Tuning a minibinder against a DUF6998 domain

An asparagine in a loop of the target, a bacterial DUF6998 domain-containing protein, is surrounded by side chains from several strands of a 93-residue minibinder. Every structure here is a prediction, and every statement about binding is inferred from those structures rather than measured.

Target sequence: MNIEQMPFIIQELYSIVSVLEASFKGRKFTPHGHLAGSIGEVLASYYYDLELLPCSTKTHAAKTKDNKFVKIKVTQGKSIGISSKPDYLIVIKILPDGSIEEIYNGSGYLAWHNTGKTQRNGQRSISINKLNKLMEDMPINLRIPRVK

Starting binder: MRLIVEARKTEDGKERWARVEIDGEVYEGPVEVEKEEDALIIYVRLGDRTLSISIRFQDNGYAEVDLRLVRGEEIRELDEAQVPVSNIRVVIE

In silico complex, binder last:
Amino acid sequence: MNIEQMPFIIQELYSIVSVLEASFKGRKFTPHGHLAGSIGEVLASYYYDLELLPCSTKTHAAKTKDNKFVKIKVTQGKSIGISSKPDYLIVIKILPDGSIEEIYNGSGYLAWHNTGKTQRNGQRSISINKLNKLMEDMPINLRIPRVK
Amino acid sequence: MRLIVEARKTEDGKERWARVEIDGEVYEGPVEVEKEEDALIIYVRLGDRTLSISIRFQDNGYAEVDLRLVRGEEIRELDEAQVPVSNIRVVIE
């Protein structure tokens, strides 16, 4: 599969969604479920030049060419949940036109240590506001370069 | 996914009992609910296992729903999906 075509394909998908939602007002066609997560991982792979790992891989969805392992989360909300401590974390919002907005890009350890308590189900929560504040002082060497 | 959670206090008022329906499948048991600013975490005891239902609301009319089975320290992930809020009903009395 040619990763260079993926932003175009995703934008076409979101254009179709827009037409459907305009035609059937009140009905939602926005990608959700497993599709939304998969779209986010593919888009991050494109924008950050990442190699996607096998779907069975724990903790991380992708890695850089120099073997920095990355967890990718997609959200349109005010917080995220994470269940393990990733080396690097990228959190994105997918916009209605299929493009992305970067919420967090940096140390997974820093995000993990700034979560709330570990819940009985193994998850920890961290707000988008907290992630934004952590990004204000995120050193460049802890970020995954956005190459597109 | 369609998710319905109906929880009521027991007659003695000390615990809650829930009826949970997930895509037509019905589960019942003692329930504990934990609240966060934008999330509900619902634990339903099913014998020696606990069904964990985490509902994290988003600004777009969807919620991220995470389903897990918990037994002691063992945690089994069942599903994680974005679900339209119109498909979610939670009533806790």
């Amino acid at each position: 599969m040619n990763i260079e075509q993926m932003p175009f394909i995703i934008q076409e998908l979101y254009s179709i969604v827009s037409v459907l939602e305009a035609s059937f007002k009140g009905r939602k066609f926005t990608p959700h479920g497993h599709l939304a997560g998969s779209i986010g991982e593919v888009l991050a792979s494109y924008y950050y030049d990442l190699e996607l790992l096998p779907c069975s891989t724990k903790t991380h969805a992708a890695k850089t060419k120099d073997n920095k392992f990355v967890k990718i989360k997609v959200t349109q909300g005010k917080s995220i949940g994470i269940s393990s401590k990733p080396d690097y974390l990228i959190v994105i919002k997918i916009l209605p036109d299929g493009s992305i907005e970067e919420i967090y890009n940096g140390s997974g350890y820093l995000a993990w240590h700034n979560t709330g308590k570990t819940q009985r189900n193994g998850q920890r929560s961290i707000s988008i506001n907290k992630l934004n504040k952590l990004m204000e002082d995120m050193p460049i060497n802890l970020r995954i370069p956005r190459v597109k | 996914m369609r998710l319905i959670v109906e929880a009521r206090k027991t007659e003695d008022g000390k615990e809650r009992w829930a009826r949970v329906e997930i895509d037509g499948e019905v589960y019942e048991g003692p329930v504990e609910v934990e609240k966060e600013e934008d999330a509900l975490i619902i634990y339903v005891r099913l014998g020696d296992r606990t069904l964990s239902i985490s509902i994290r609301f988003q600004d777009n009319g969807y919620a991220e729903v995470d389903l897990r089975l918990v037994r002691g320290e063992e945690i089994r992930e069942l599903d994680e999906a974005q679900v339209p809020v119109s498909n979610i009903r939670v009533v806790i009395e």

That asparagine, N121, lies in the target loop running from K117 to Q123. The site also includes the target's strand residues K73, S79 and S125, a loop around Q76, and the stretch from K28 to A36. Each round tests an edit on the template, the best design so far.

The first edit is Y62F, on binder strand 6, where the tyrosine rests against target K28, T30 and H32. Placed in the template, it seems favorable to predicted binding and is kept. The phenylalanine still meets T30 and H32. The hydroxyl had no hydrogen bond to the target, so removing it may spare the cost of burying a polar group.

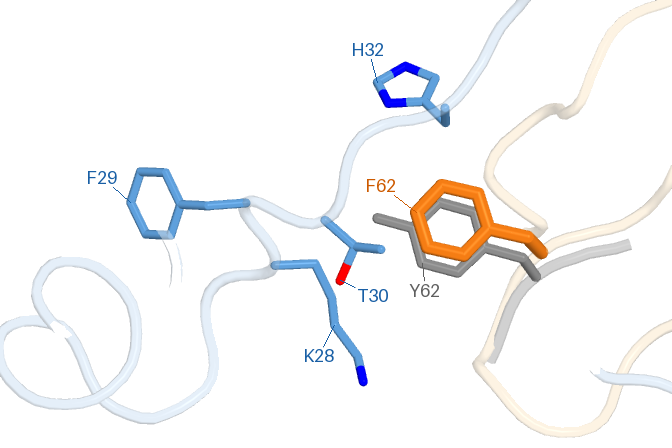
Y62F beside target K28, T30 and H32, with the old side chain gray, the new one orange and the target's residues blue. In every panel, a dashed line is a polar contact in that particular model; some don't hold up in repeat predictions, and the text doesn't count them.

E34S shortens a strand 3 glutamate that only grazes target R120. Set against the template, the variant is predicted to be an equivalent binder and is not adopted. Serine just brushes target Q119, so one marginal contact seems to replace another.

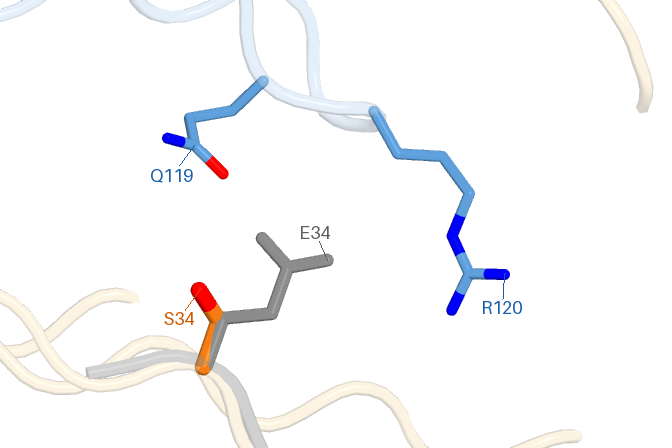
E34S with target Q119 and R120.

R68K alters a strand 6 arginine that hydrogen-bonds to target S83 and the N121 backbone and leans on Q123. The binder's modelled hold tightens, and the edit joins the template. Lysine keeps the S83 bond and lies against N121. Its slimmer tip may fit better here, though the contacts alone do not explain the gain.

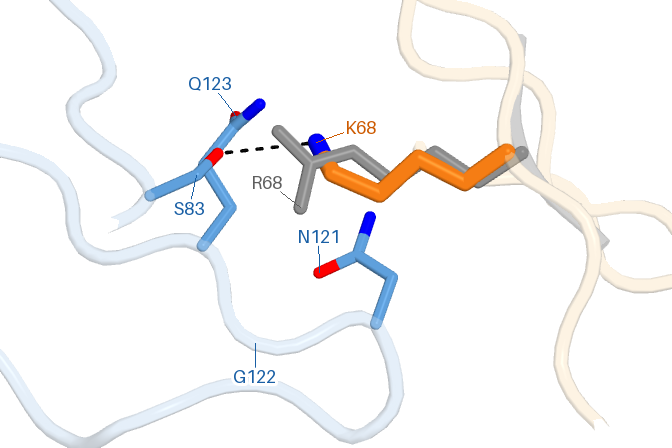
R68K with target S83, N121 and Q123.

Q82N shortens a strand 7 glutamine that touches target H32 and pairs backbone to backbone with G33. The computed affinity does not move, and glutamine stays. Asparagine preserves both interactions, which probably explains the tolerance.

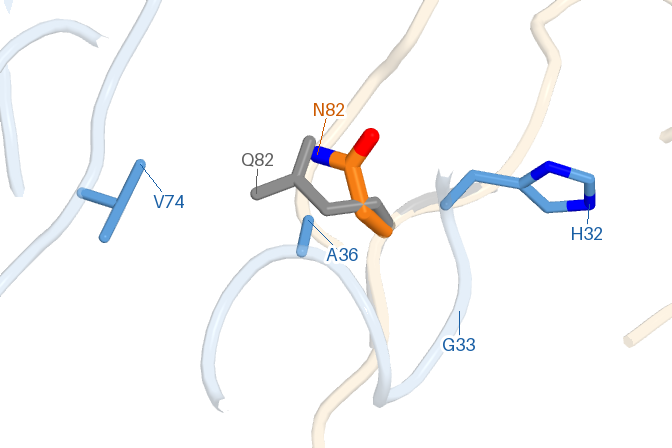
Q82N with target H32, G33 and A36.

Q82R puts a long, positive side chain at the same position beside target H32 and G33. Of the two designs, the template is the better predicted binder. Arginine reaches target A36 and bonds to Q76, but binder Q58 loses its bond to the Q76 backbone and binder E64 its salt bridge with target K73. The new bond apparently comes at its neighbors' expense.

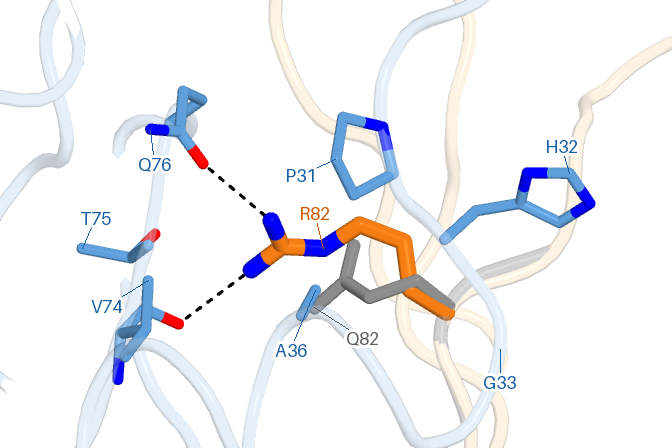
Q82R with target H32, G33, A36 and Q76.

Q58Y replaces a loop glutamine that bonds to the target's Q76 backbone and sits against Q76 and G77. In summary, the prediction is a neutral change, and the template stands. Tyrosine covers both residues, perhaps offsetting the loss of that bond and of the contacts that binder D59 and N60 made with Q76.

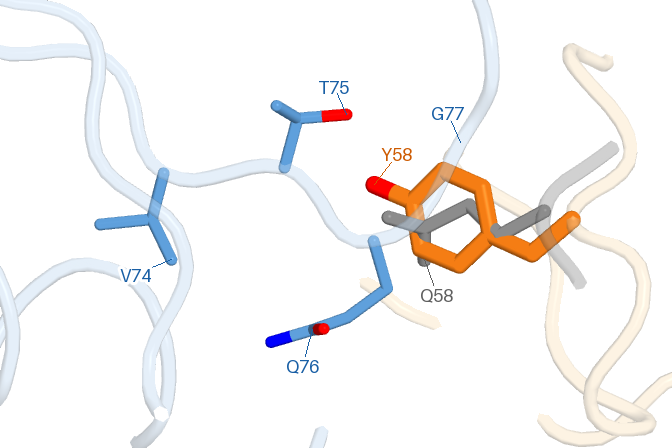
Q58Y with target Q76 and G77.

D79S removes a strand 7 aspartate that hydrogen-bonds to H34, in a target helix. The edit appears unfavorable to binding in the model and is dropped. Serine hardly reaches the histidine, and binder A81 also loses touch with it, suggesting that the carboxylate secures this edge.

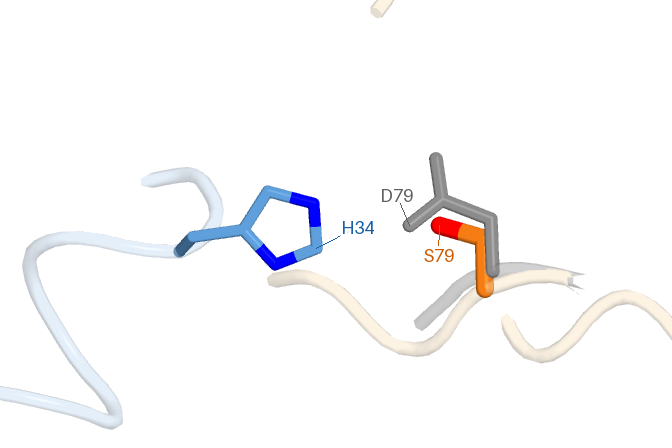
Binder edit D79S with target H34.

S52E enlarges a strand 5 serine that hydrogen-bonds to target N121. Compared with the template, the variant is predicted to be a far weaker binder. No reliable bound arrangement emerges, so its contacts cannot be read. A longer, charged side chain plausibly has no room beside the asparagine.

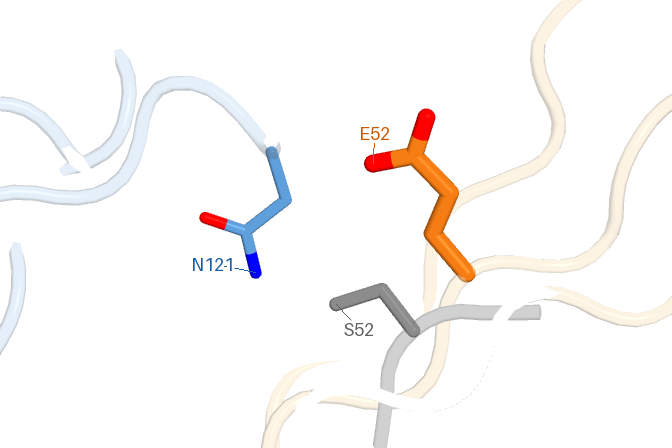
S52E with target N121.

S54K changes the next serine along that strand, which bonds to target Q123. The predicted hold loosens greatly. Lysine bonds to target Q119, Q123 and S125, yet binder Y43 comes away from N121 and binder A81 from H34. Extra hydrogen bonds seem not to repay wedging a long, charged residue into this space.

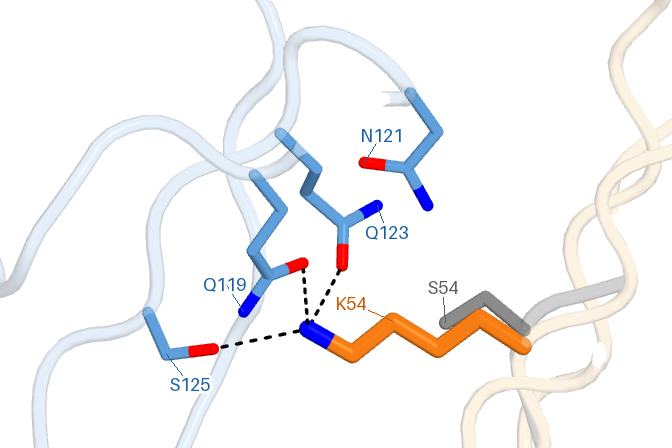
S54K with target Q119, Q123 and S125.

K68S trims the lysine that bonds to target S83 and lies along N121. The expected affinity moves downward, so lysine remains. Serine scarcely touches N121, and although binder E77 takes up a bond to S83, the position appears to need a side chain with reach.

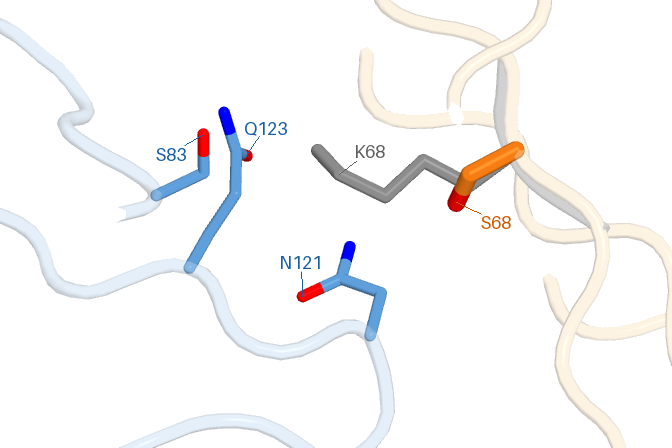
K68S with target S83 and N121.

Y43K replaces a strand 4 tyrosine that lies against target R120 and N121 and bonds to both their backbones. Of the two, the template is by far the better predicted binder. The variant finds no trustworthy placement on the target. Lysine presumably cannot supply the ring's flat surface, and it brings positive charge near R120.

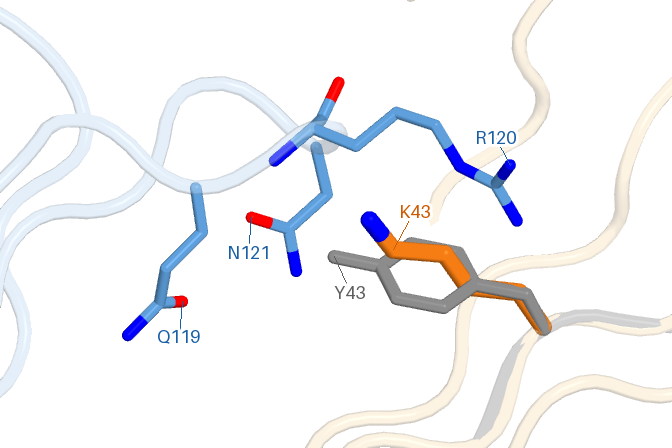
Y43K, laid onto the earlier design's pose, with target Q119, R120 and N121.

E80F exchanges a strand 7 glutamate that forms a salt bridge with target K73 and bonds through its backbone to H34. The computed result is a setback, and glutamate stays. Phenylalanine retains only the backbone bond, and binder Y43 slips off N121. The missing charge pair is the likeliest cause.

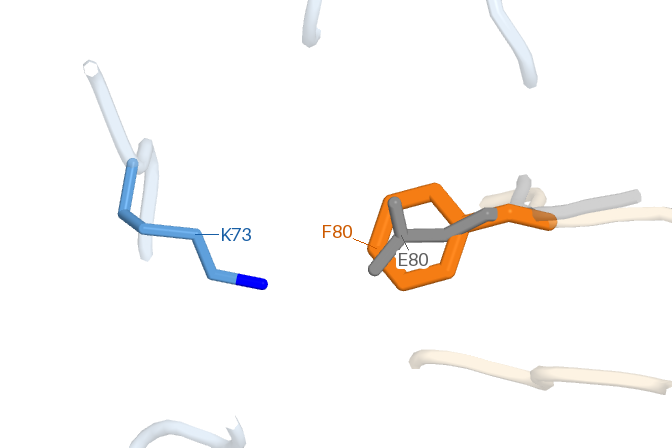
E80F with target K73.

I41F enlarges a strand 4 isoleucine that rests on target Q119. It seems favorable to modelled binding and enters the template. The ring spans target Q119 and Q123, while binder E34 gains a salt bridge with K117, Y43 a bond to Q119, and K68 a bond to the N121 backbone. A broader surface may seat the whole target loop more snugly.

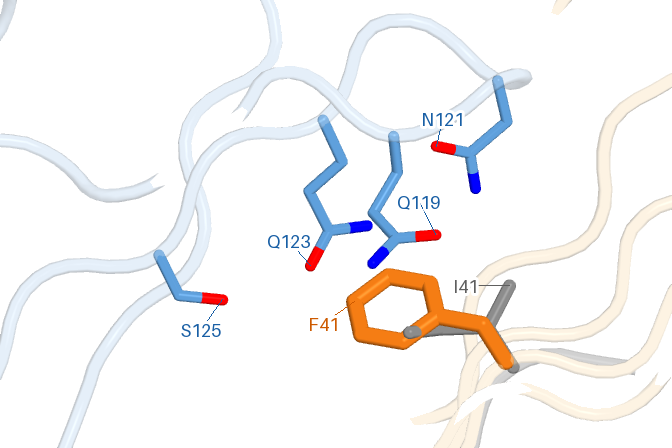
I41F with target Q119, N121 and Q123.

P84T replaces a strand 7 proline that sits against target H32. Set against the template, the variant is a weaker binder by prediction and is discarded. Threonine makes no lasting contact, and bonds from binder D38 to target S79 and from binder S54 to Q123 disappear. Proline may both cover the histidine and stiffen the strand's end.

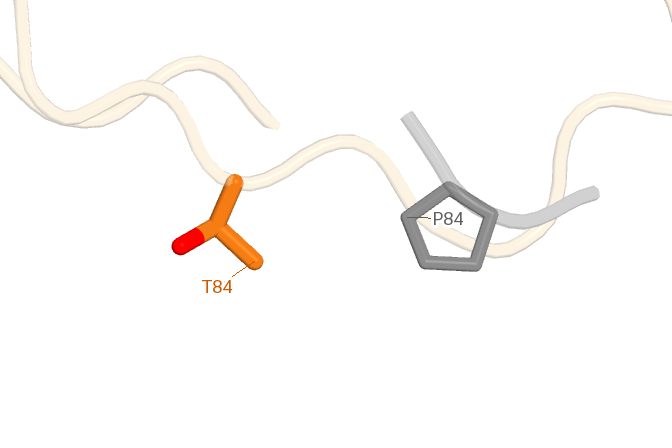
P84T, with the old binder laid onto the new pose and no target residue close enough to be drawn.

Q58L returns to the glutamine that meets target Q76 and G77. The modelled hold loosens, and the template is retained. Leucine touches only G77, and binder F62 loses contact with target K28. Tyrosine also gave up the hydrogen bond without a net penalty, so the difference may be leucine's failure to cover Q76.

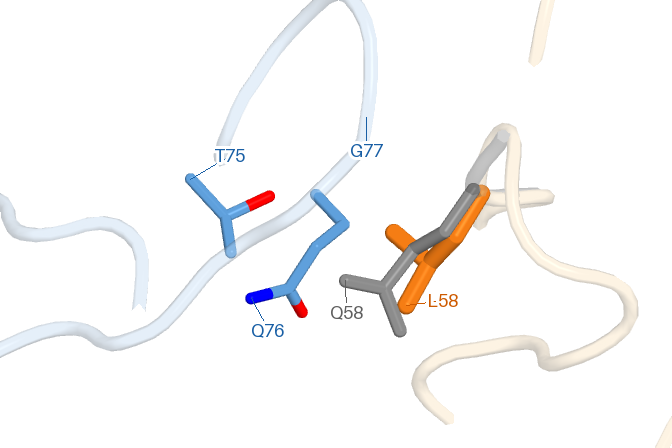
Q58L with target Q76 and G77.

E32K reverses the charge of a strand 3 glutamate paired with target R120. The predicted affinity does not move, and the edit is set aside. Lysine has no persistent target contact. The salt bridge seems to add little, perhaps because it is exposed to water.

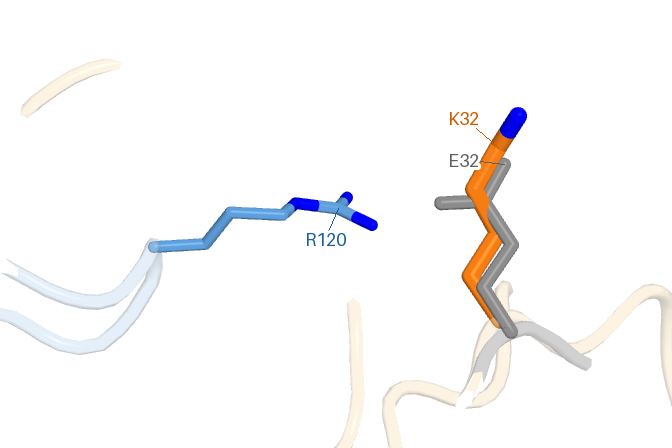
E32K with target R120.

Q82E gives a negative charge to the glutamine that touches target H32 and A36 and pairs with G33. Of the two, the template is the better binder in the model. Glutamate stays near H32 and G33 but loses A36 and the backbone pairing, while binder Q58 and N60 no longer rest on target Q76. With arginine also unfavorable and asparagine tolerated, the position appears to prefer no charge.

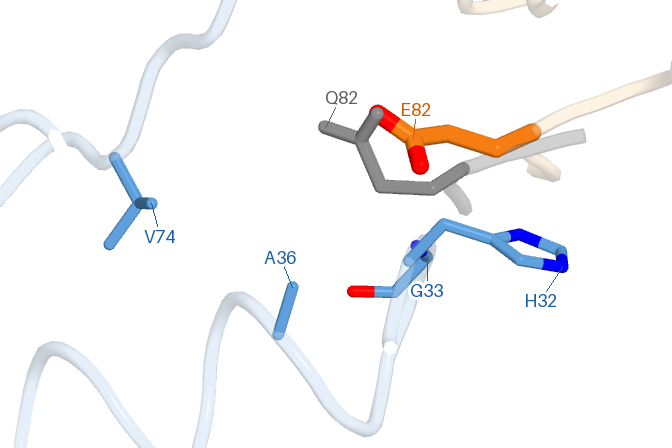
Q82E with target H32, G33 and A36.

The best design carries I41F/Y62F/R68K. It is predicted to bind far better than the starting binder, with a confidently modelled interface.

Final binder: MRLIVEARKTEDGKERWARVEIDGEVYEGPVEVEKEEDALFIYVRLGDRTLSISIRFQDNGFAEVDLKLVRGEEIRELDEAQVPVSNIRVVIE

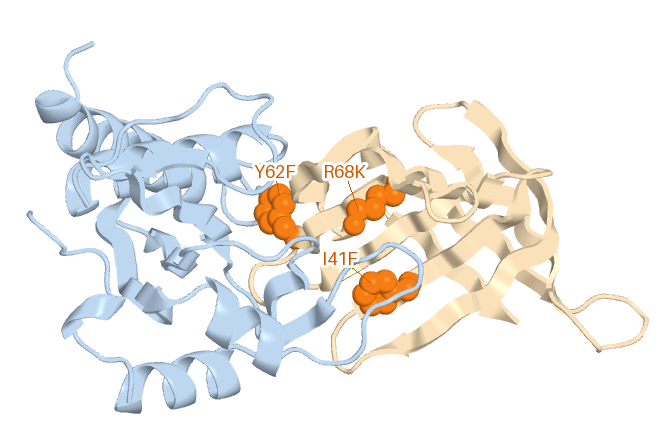
The whole final complex, with the target pale blue, the binder pale orange and the side chains that differ from the start as orange spheres.

The predictions favor, above all, a close fit around the target's Q119 to Q123 loop. On the binder, this means aromatic rings at 41 and 43, small serines at 52 and 54, and a lysine at 68 reaching target S83 and N121. Long, charged replacements at 43, 52 or 54 carry the largest predicted penalties, even where they add hydrogen bonds.

Elsewhere, the models favor binder F62 and P84 against target H32, and acidic side chains at binder 79 and 80 facing target H34 and K73. Binder position 82 does best with a neutral amide and its backbone paired to target G33, and position 58 with glutamine or tyrosine covering target Q76. Charge at 82, leucine at 58 and serine at 68 are best avoided, whereas binder positions 32 and 34 tolerate the edits tried.